# Designing a minibinder for NrdH-redoxin

The target is NrdH-redoxin from a Candidatus Diapherotrites archaeon.

Target sequence: MGAIVYSIPNCAKCRAAKALLKRLGVEYEEFDVMADKEKAKEMVEKRRAVRTEDSKEVSLPVLDINGIIVEGFDRAKIEEAVKNTT

Starting binder sequence: DHPTRNEIRFLMKLYRVYESKDKEENLMRLKDEAGLKSKREFRAHMAMLYDKLKKAKREFPKYADYIEDLMTIIAVFRAKLQ

Predicted structure:
Amino acid sequence: MGAIVYSIPNCAKCRAAKALLKRLGVEYEEFDVMADKEKAKEMVEKRRAVRTEDSKEVSLPVLDINGIIVEGFDRAKIEEAVKNTT
Amino acid sequence: DHPTRNEIRFLMKLYRVYESKDKEENLMRLKDEAGLKSKREFRAHMAMLYDKLKKAKREFPKYADYIEDLMTIIAVFRAKLQ
């Protein structure tokens, strides 16, 4: 099981999400979407796939927990995604 | 509606900010230069431009890649300014 964390520098919610993933024993890769345009595009495409319309509203971090997309720091959603993708 | 000449100039400056080393400082400088008084106002301005770009992408498929790059940059900077 693995996760991808799309983040930016100096982001408290991003740090919280990573800490929660560590506590849950989930390995993850992290990409800085301020520095990596291709990863920023990947993030936007993943968000678009789970929404009914193209959205200019992005809540960082964006997490891809083995295919389940969670926006922002939401402990309940993160825990549920980890539980459901084992 | 398409972006105006001034809006296109703003978008080109926003793209250059994304490519710069001092992204955060340059982003705030762009806000001030544009006369936007708050992060909320800046985010709203970018949201309006995003909507114009979304329409332009459908109407001008030849430029779709460039337009998508701008839309992605807007989404990232709006998130940064939350």

All structures and binding changes described here are computed predictions, not experimental observations.

## Variant 1: alanine 75 to histidine and alanine 79 to valine

What happens when two alanines in the binder's fourth helix grow?

Prediction: Affinity falls steeply relative to the starting design, our baseline. His75 rests against target Arg47 and Val58, whereas alanine only grazed Lys56 and Val58. Val79 keeps the contacts with target Val58 and Leu60. Elsewhere, binder Lys54 gains a salt bridge and binder Arg43 loses one. Crowding is plausible, but neither mutation can be singled out.

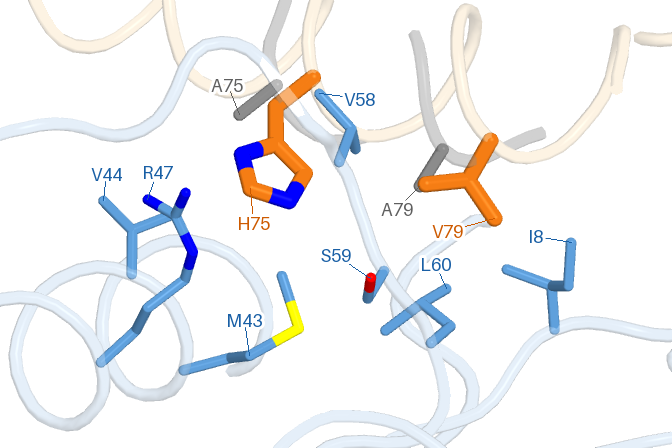
Alanine 75 to histidine and alanine 79 to valine near target Arg47, Val58 and Leu60, with old side chains gray, new ones orange and target residues blue. Only one of the repeated predictions is pictured each time, with dashes for its possible hydrogen bonds; the text follows the consensus of the predictions, so the two can differ.

## Variant 2: glutamine 82 to asparagine

Does a shorter amide at the binder's tip matter?

Prediction: The modelled interaction is essentially unchanged. Glutamine brushes target Glu57, Val58 and Ser59, while asparagine hydrogen-bonds to Glu57. A bond from a presumably mobile chain end may be worth little. The baseline stays.

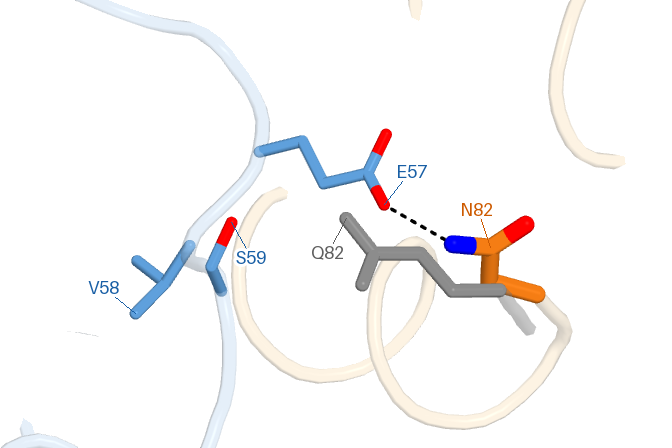
Glutamine 82 to asparagine beside target Glu57, Val58 and Ser59.

## Variant 3: tyrosine 18 to phenylalanine and aspartate 69 to glutamate

How does the binder fare with one hydroxyl removed and one acid lengthened?

Prediction: It comes out ahead in silico and becomes the baseline. In the first helix, Phe18 gives up tyrosine's hydrogen bonds to the target backbone at Val33 and Lys37, but still lies against Met34 and Lys37. In the fourth, Asp69 formed salt bridges with target Lys37 and Lys41, and Glu69 keeps only the first in this model. Nonpolar packing may matter more here than the lost bonds, though either mutation could be responsible.

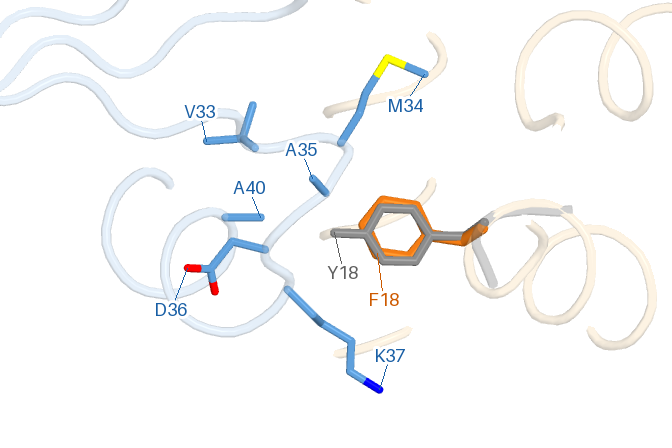
Tyrosine 18 to phenylalanine beside target Val33, Met34 and Lys37.

## Variant 4: aspartate 51 to glutamate and phenylalanine 77 to leucine

What follows from a longer acid in the third helix and a smaller hydrophobic residue in the fourth?

Prediction: Modelled affinity falls. Asp51 formed a salt bridge with target Lys56, but Glu51 merely skims Ser55. Leu77 hardly reaches target Met34, which phenylalanine covered. Three other binder residues also lose their packing against Lys56. Either mutation could explain the decline, and both are dropped.

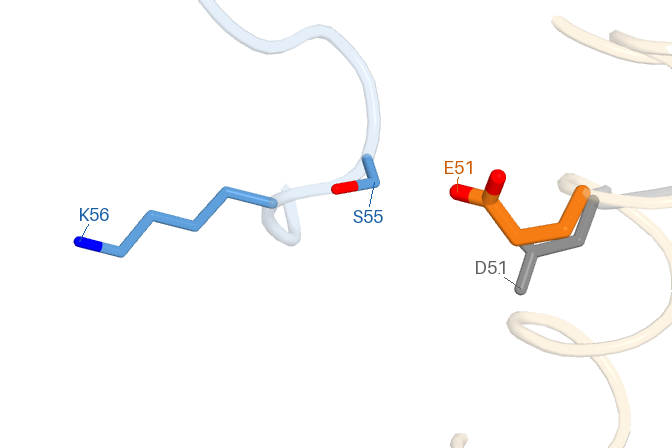
Aspartate 51 to glutamate near target Ser55 and Lys56.

## Variant 5: lysine 80 to phenylalanine

How does an aromatic ring compare with lysine late in the fourth helix?

Prediction: The variant underperforms the baseline in silico. Lys80 lies against target Ile8 and Met34, while phenylalanine reaches only Met34. Although binder Glu69 gains a salt bridge to target Lys41, the rigid ring seems a poorer fit than a long, flexible chain.

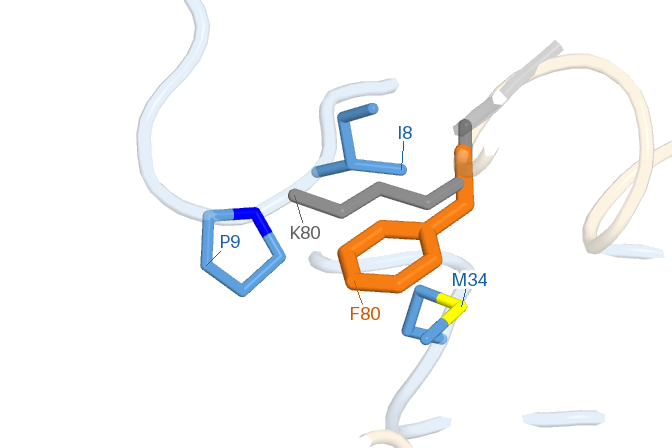
Lysine 80 to phenylalanine near target Ile8, Pro9 and Met34.

## Variant 6: glutamate 24 to aspartate

What does shortening an acid in the second helix do?

Prediction: The modelled interaction gets much weaker, so glutamate stays. Both residues only graze target Met34, and binder Lys80 loses its contact with target Ile8. Aspartate is generally less comfortable in helices, but the contacts do not explain so large a drop.

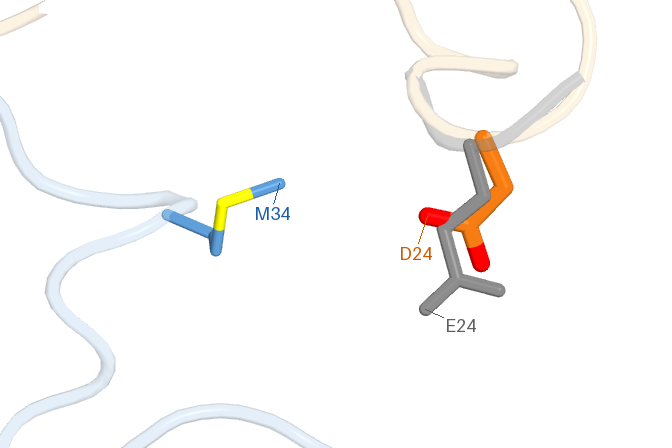
Glutamate 24 to aspartate near target Met34.

## Variant 7: alanine 47 to glycine

What is the effect of removing a methyl group from the third helix?

Prediction: Computed affinity rises, making this the new baseline. Alanine pressed against target Lys56, which glycine scarcely touches. Binder Lys54 gains a hydrogen bond to the backbone of target Asp54, while binder Thr72 loses contact with target Lys41. Glycine usually destabilizes helices, but here the extra room may let the target loop settle more closely.

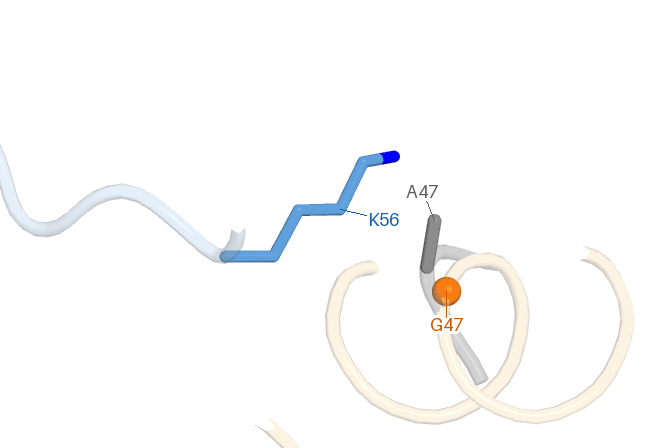
Alanine 47 to glycine beside target Lys56.

## Variant 8: glutamate 68 to glutamine

Does neutralizing this fourth-helix acid make a difference?

Prediction: Modelled affinity holds about level. Glu68 has only marginal contact with target Arg48 in the current baseline, and glutamine forms a hydrogen bond to it. That bond may simply replace a loose charge attraction. Glutamate is retained.

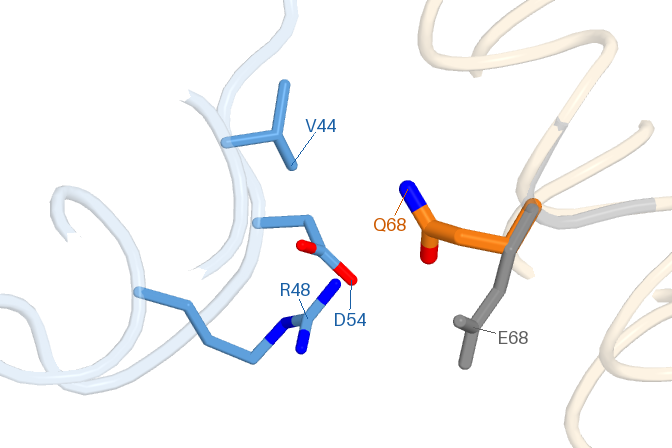
Glutamate 68 to glutamine near target Val44, Arg48 and Asp54.

## Variant 9: valine 76 to methionine

How does a longer hydrophobic side chain do midway along the fourth helix?

Prediction: It comes out far behind in silico. Valine sits against target Val33 and Met34. Methionine keeps Val33, leaves Met34 and extends to Ala40, Met43 and Val58. Meanwhile, binder Glu69, Ala79 and Lys80 each lose a packing contact, suggesting that the longer chain pushes the helix out of place. Valine stays.

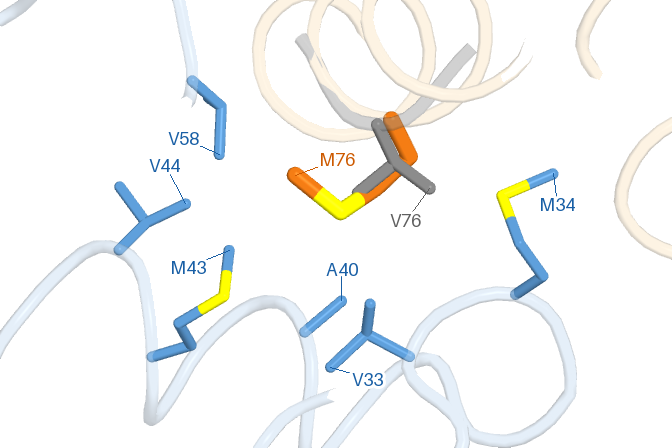
Valine 76 to methionine among target Val33, Met34, Ala40, Met43 and Val58.

## Variant 10: lysine 54 to asparagine

What if this third-helix lysine becomes short and neutral?

Prediction: The variant roughly ties with the baseline in silico and is not adopted. Lysine's salt bridge to target Glu53 and hydrogen bond to the Asp54 backbone give way to a faint contact with Asp54. That target aspartate also loses a salt bridge with binder Lys57 but gains a hydrogen bond from binder Tyr50. These polar contacts appear fairly interchangeable.

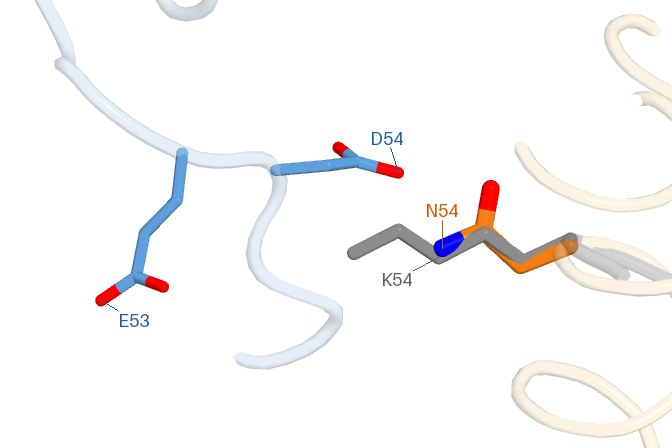
Lysine 54 to asparagine near target Glu53 and Asp54.

## Variant 11: alanine 75 to phenylalanine

What does a large nonpolar ring do at position 75?

Prediction: Modelled affinity drops sharply, and the baseline stands. Where alanine lightly touched target Lys56 and Val58, phenylalanine contacts Met43, Val44, Arg47 and Val58. More contact need not mean a better fit. Like histidine in variant 1, this ring points toward target Arg47, where it may be too bulky.

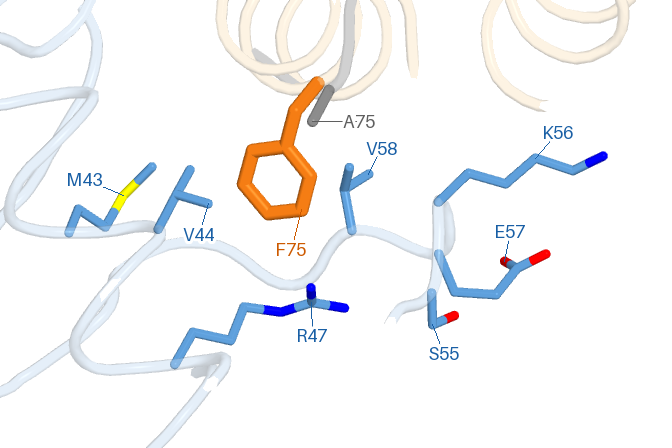
Alanine 75 to phenylalanine among target Met43, Val44, Arg47 and Val58.

## Variant 12: threonine 72 to phenylalanine

And what about a ring one helical turn earlier?

Prediction: The computed interaction weakens greatly. Threonine fits against Ala40 and Val44 on a target helix, and phenylalanine adds Lys37 and Lys41. However, binder Glu69 loses its packing against target Lys41, and binder Val76 parts from target Met34. The ring probably wedges the helices apart, so threonine is kept.

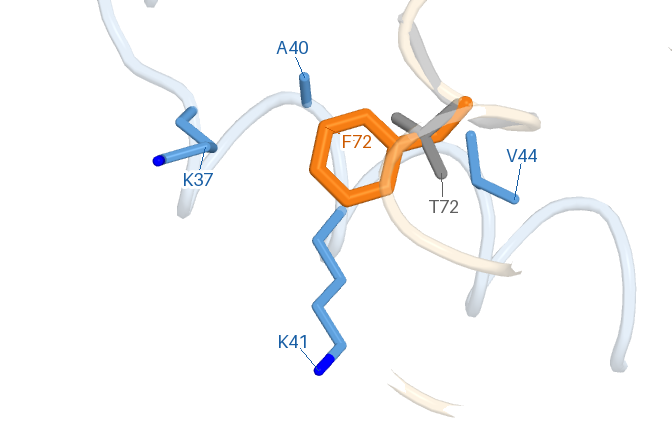
Threonine 72 to phenylalanine against target Lys37, Ala40, Lys41 and Val44.

## Variant 13: lysine 80 to glutamine

How does a flexible but neutral residue perform at position 80?

Prediction: It underperforms by a wide margin in silico. Glutamine preserves the contacts with target Ile8 and Met34, but lacks the hydrogen bond that lysine makes to the Pro9 backbone in this baseline. Together with variant 5, this suggests that lysine's reach and charged tip both matter. Lysine remains.

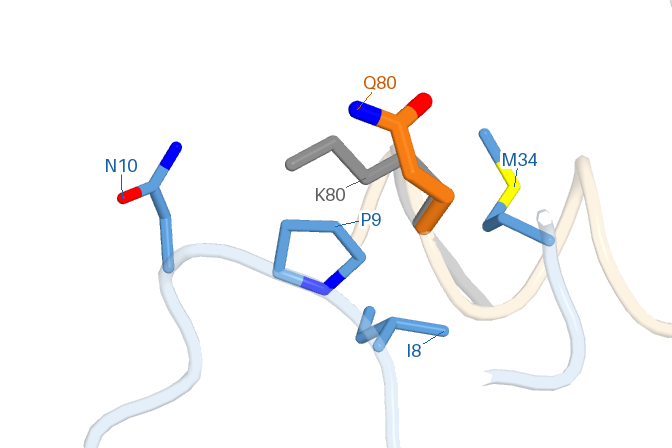
Lysine 80 to glutamine near target Ile8, Pro9, Asn10 and Met34.

## Variant 14: glutamate 19 to tryptophan

What happens when a first-helix acid becomes a large aromatic residue?

Prediction: Expected affinity falls substantially, and the mutation is dropped. Glutamate's salt bridge with target Lys37 is replaced by packing against the same lysine. Binder Tyr15 also loses its hydrogen bond to Lys37. Tryptophan apparently cannot make up for these polar partners.

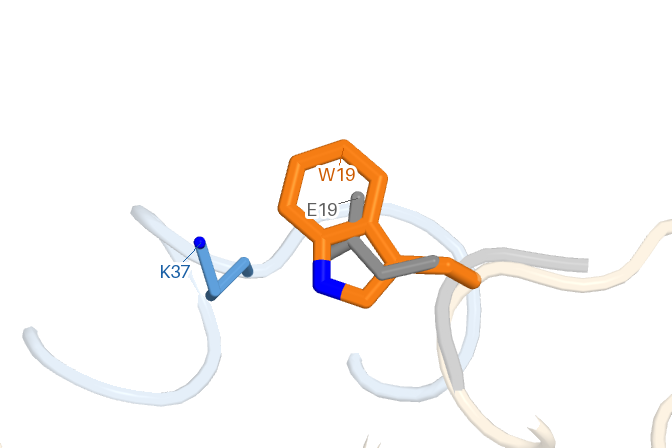
Glutamate 19 to tryptophan beside target Lys37.

## Variant 15: arginine 78 to leucine

How does leucine compare with this fourth-helix arginine?

Prediction: The variant finishes far behind in silico. Arg78 lies along target Lys56, hydrogen-bonds to its backbone and forms a salt bridge with Glu57. Leucine keeps only the packing. The two polar interactions probably help secure this target loop, and arginine stays.

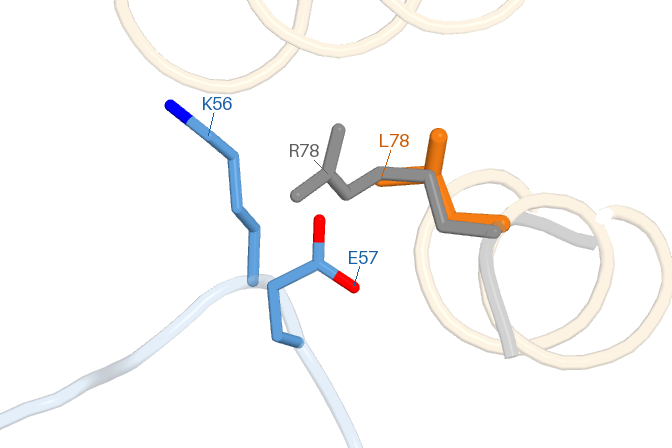
Arginine 78 to leucine beside target Lys56 and Glu57.

## Variant 16: tyrosine 15 to leucine

What comes of exchanging this first-helix tyrosine for leucine?

Prediction: Computed affinity barely moves, leaving the baseline in place. Tyrosine hydrogen-bonds to target Lys37, which leucine hardly reaches. The bond seems dispensable, perhaps because binder Glu19 still pairs with that lysine. This also points to the lost salt bridge or the added bulk as the likelier problem in variant 14.

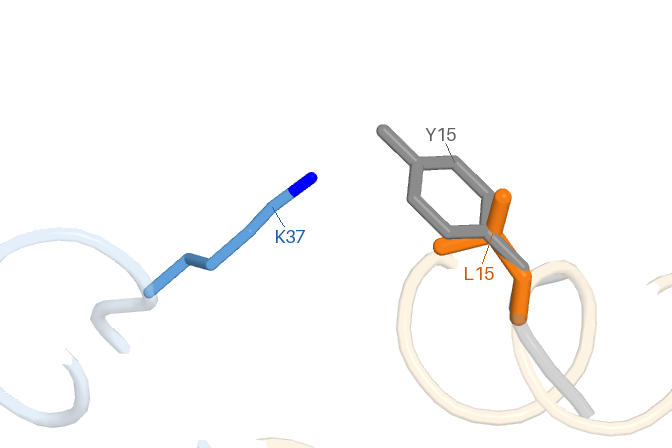
Tyrosine 15 to leucine near target Lys37.

## Variant 17: alanine 75 to glutamine

What does a flexible polar side chain do at position 75?

Prediction: The modelled interaction gets stronger, and this variant becomes the baseline. Glutamine turns alanine's glancing contacts with target Lys56 and Val58 into close packing, and hydrogen-bonds to the Ser55 backbone. Binder Tyr50 and Gln82 gain hydrogen bonds, while binder Lys54 and Lys57 lose their links to target Asp54. Unlike the rings tried here, glutamine seems able to bend toward the loop and satisfy its backbone.

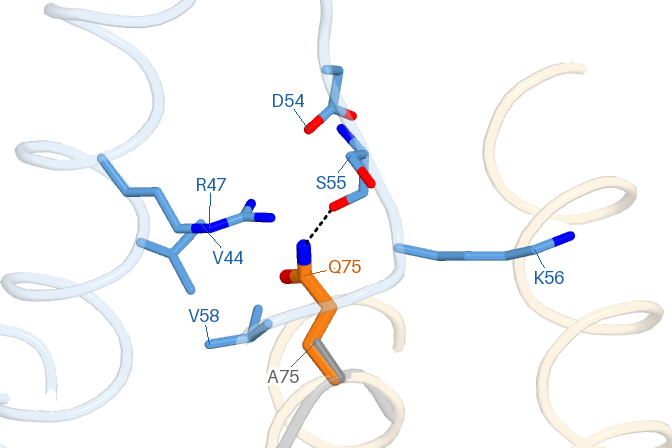
Alanine 75 to glutamine near target Arg47, Ser55, Lys56 and Val58.

## The final design

Variant 17 is the best overall, and its predicted affinity is far above that of the starting design. It carries tyrosine 18 to phenylalanine, alanine 47 to glycine, aspartate 69 to glutamate and alanine 75 to glutamine. Its interface is modelled with confidence.

Final binder sequence: DHPTRNEIRFLMKLYRVFESKDKEENLMRLKDEAGLKSKREFRAHMGMLYDKLKKAKREFPKYADYIEELMTIIQVFRAKLQ

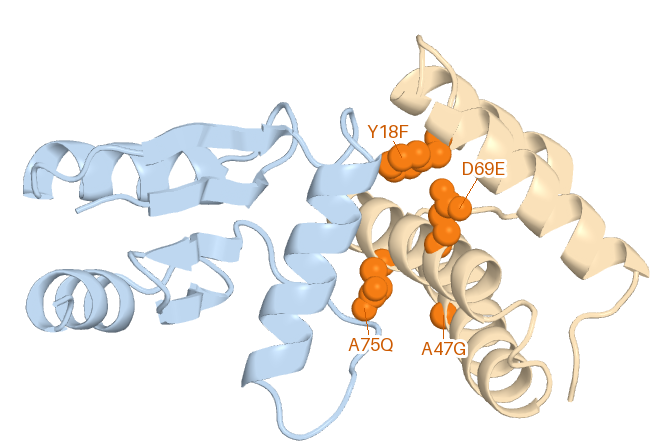
The final complex, with the target pale blue, the binder pale orange and side chains that differ from the start as orange spheres.

## What this target wants from a binder

The predictions favor a closely fitted fourth helix. Compact binder residues Thr72 and Val76 suit the target surface formed by Val33, Met34, Ala40 and Val44. Binder Phe18 and Phe77 cover target Met34, and Lys80 supplies a long, charged chain that reaches target Ile8.

Along the target loop from Ser55 to Val58, the models favor a flexible amide at binder position 75, arginine at 78 and the room left by glycine at 47. Binder Asp51 pairs with target Lys56, while Glu19 and Glu69 pair with Lys37, although only Glu19 of these three was tested alone. Binder positions 15, 54, 68 and 82 each tolerate the one substitution tried.

The predictions argue against rings at binder positions 72, 75 and 80, a longer chain at 76, and trading the charges at 19, 78 or 80 for neutral groups. They also disfavor aspartate at 24, for reasons that remain unclear. Added contacts appear to help only when the side chain fits the space and chemistry available.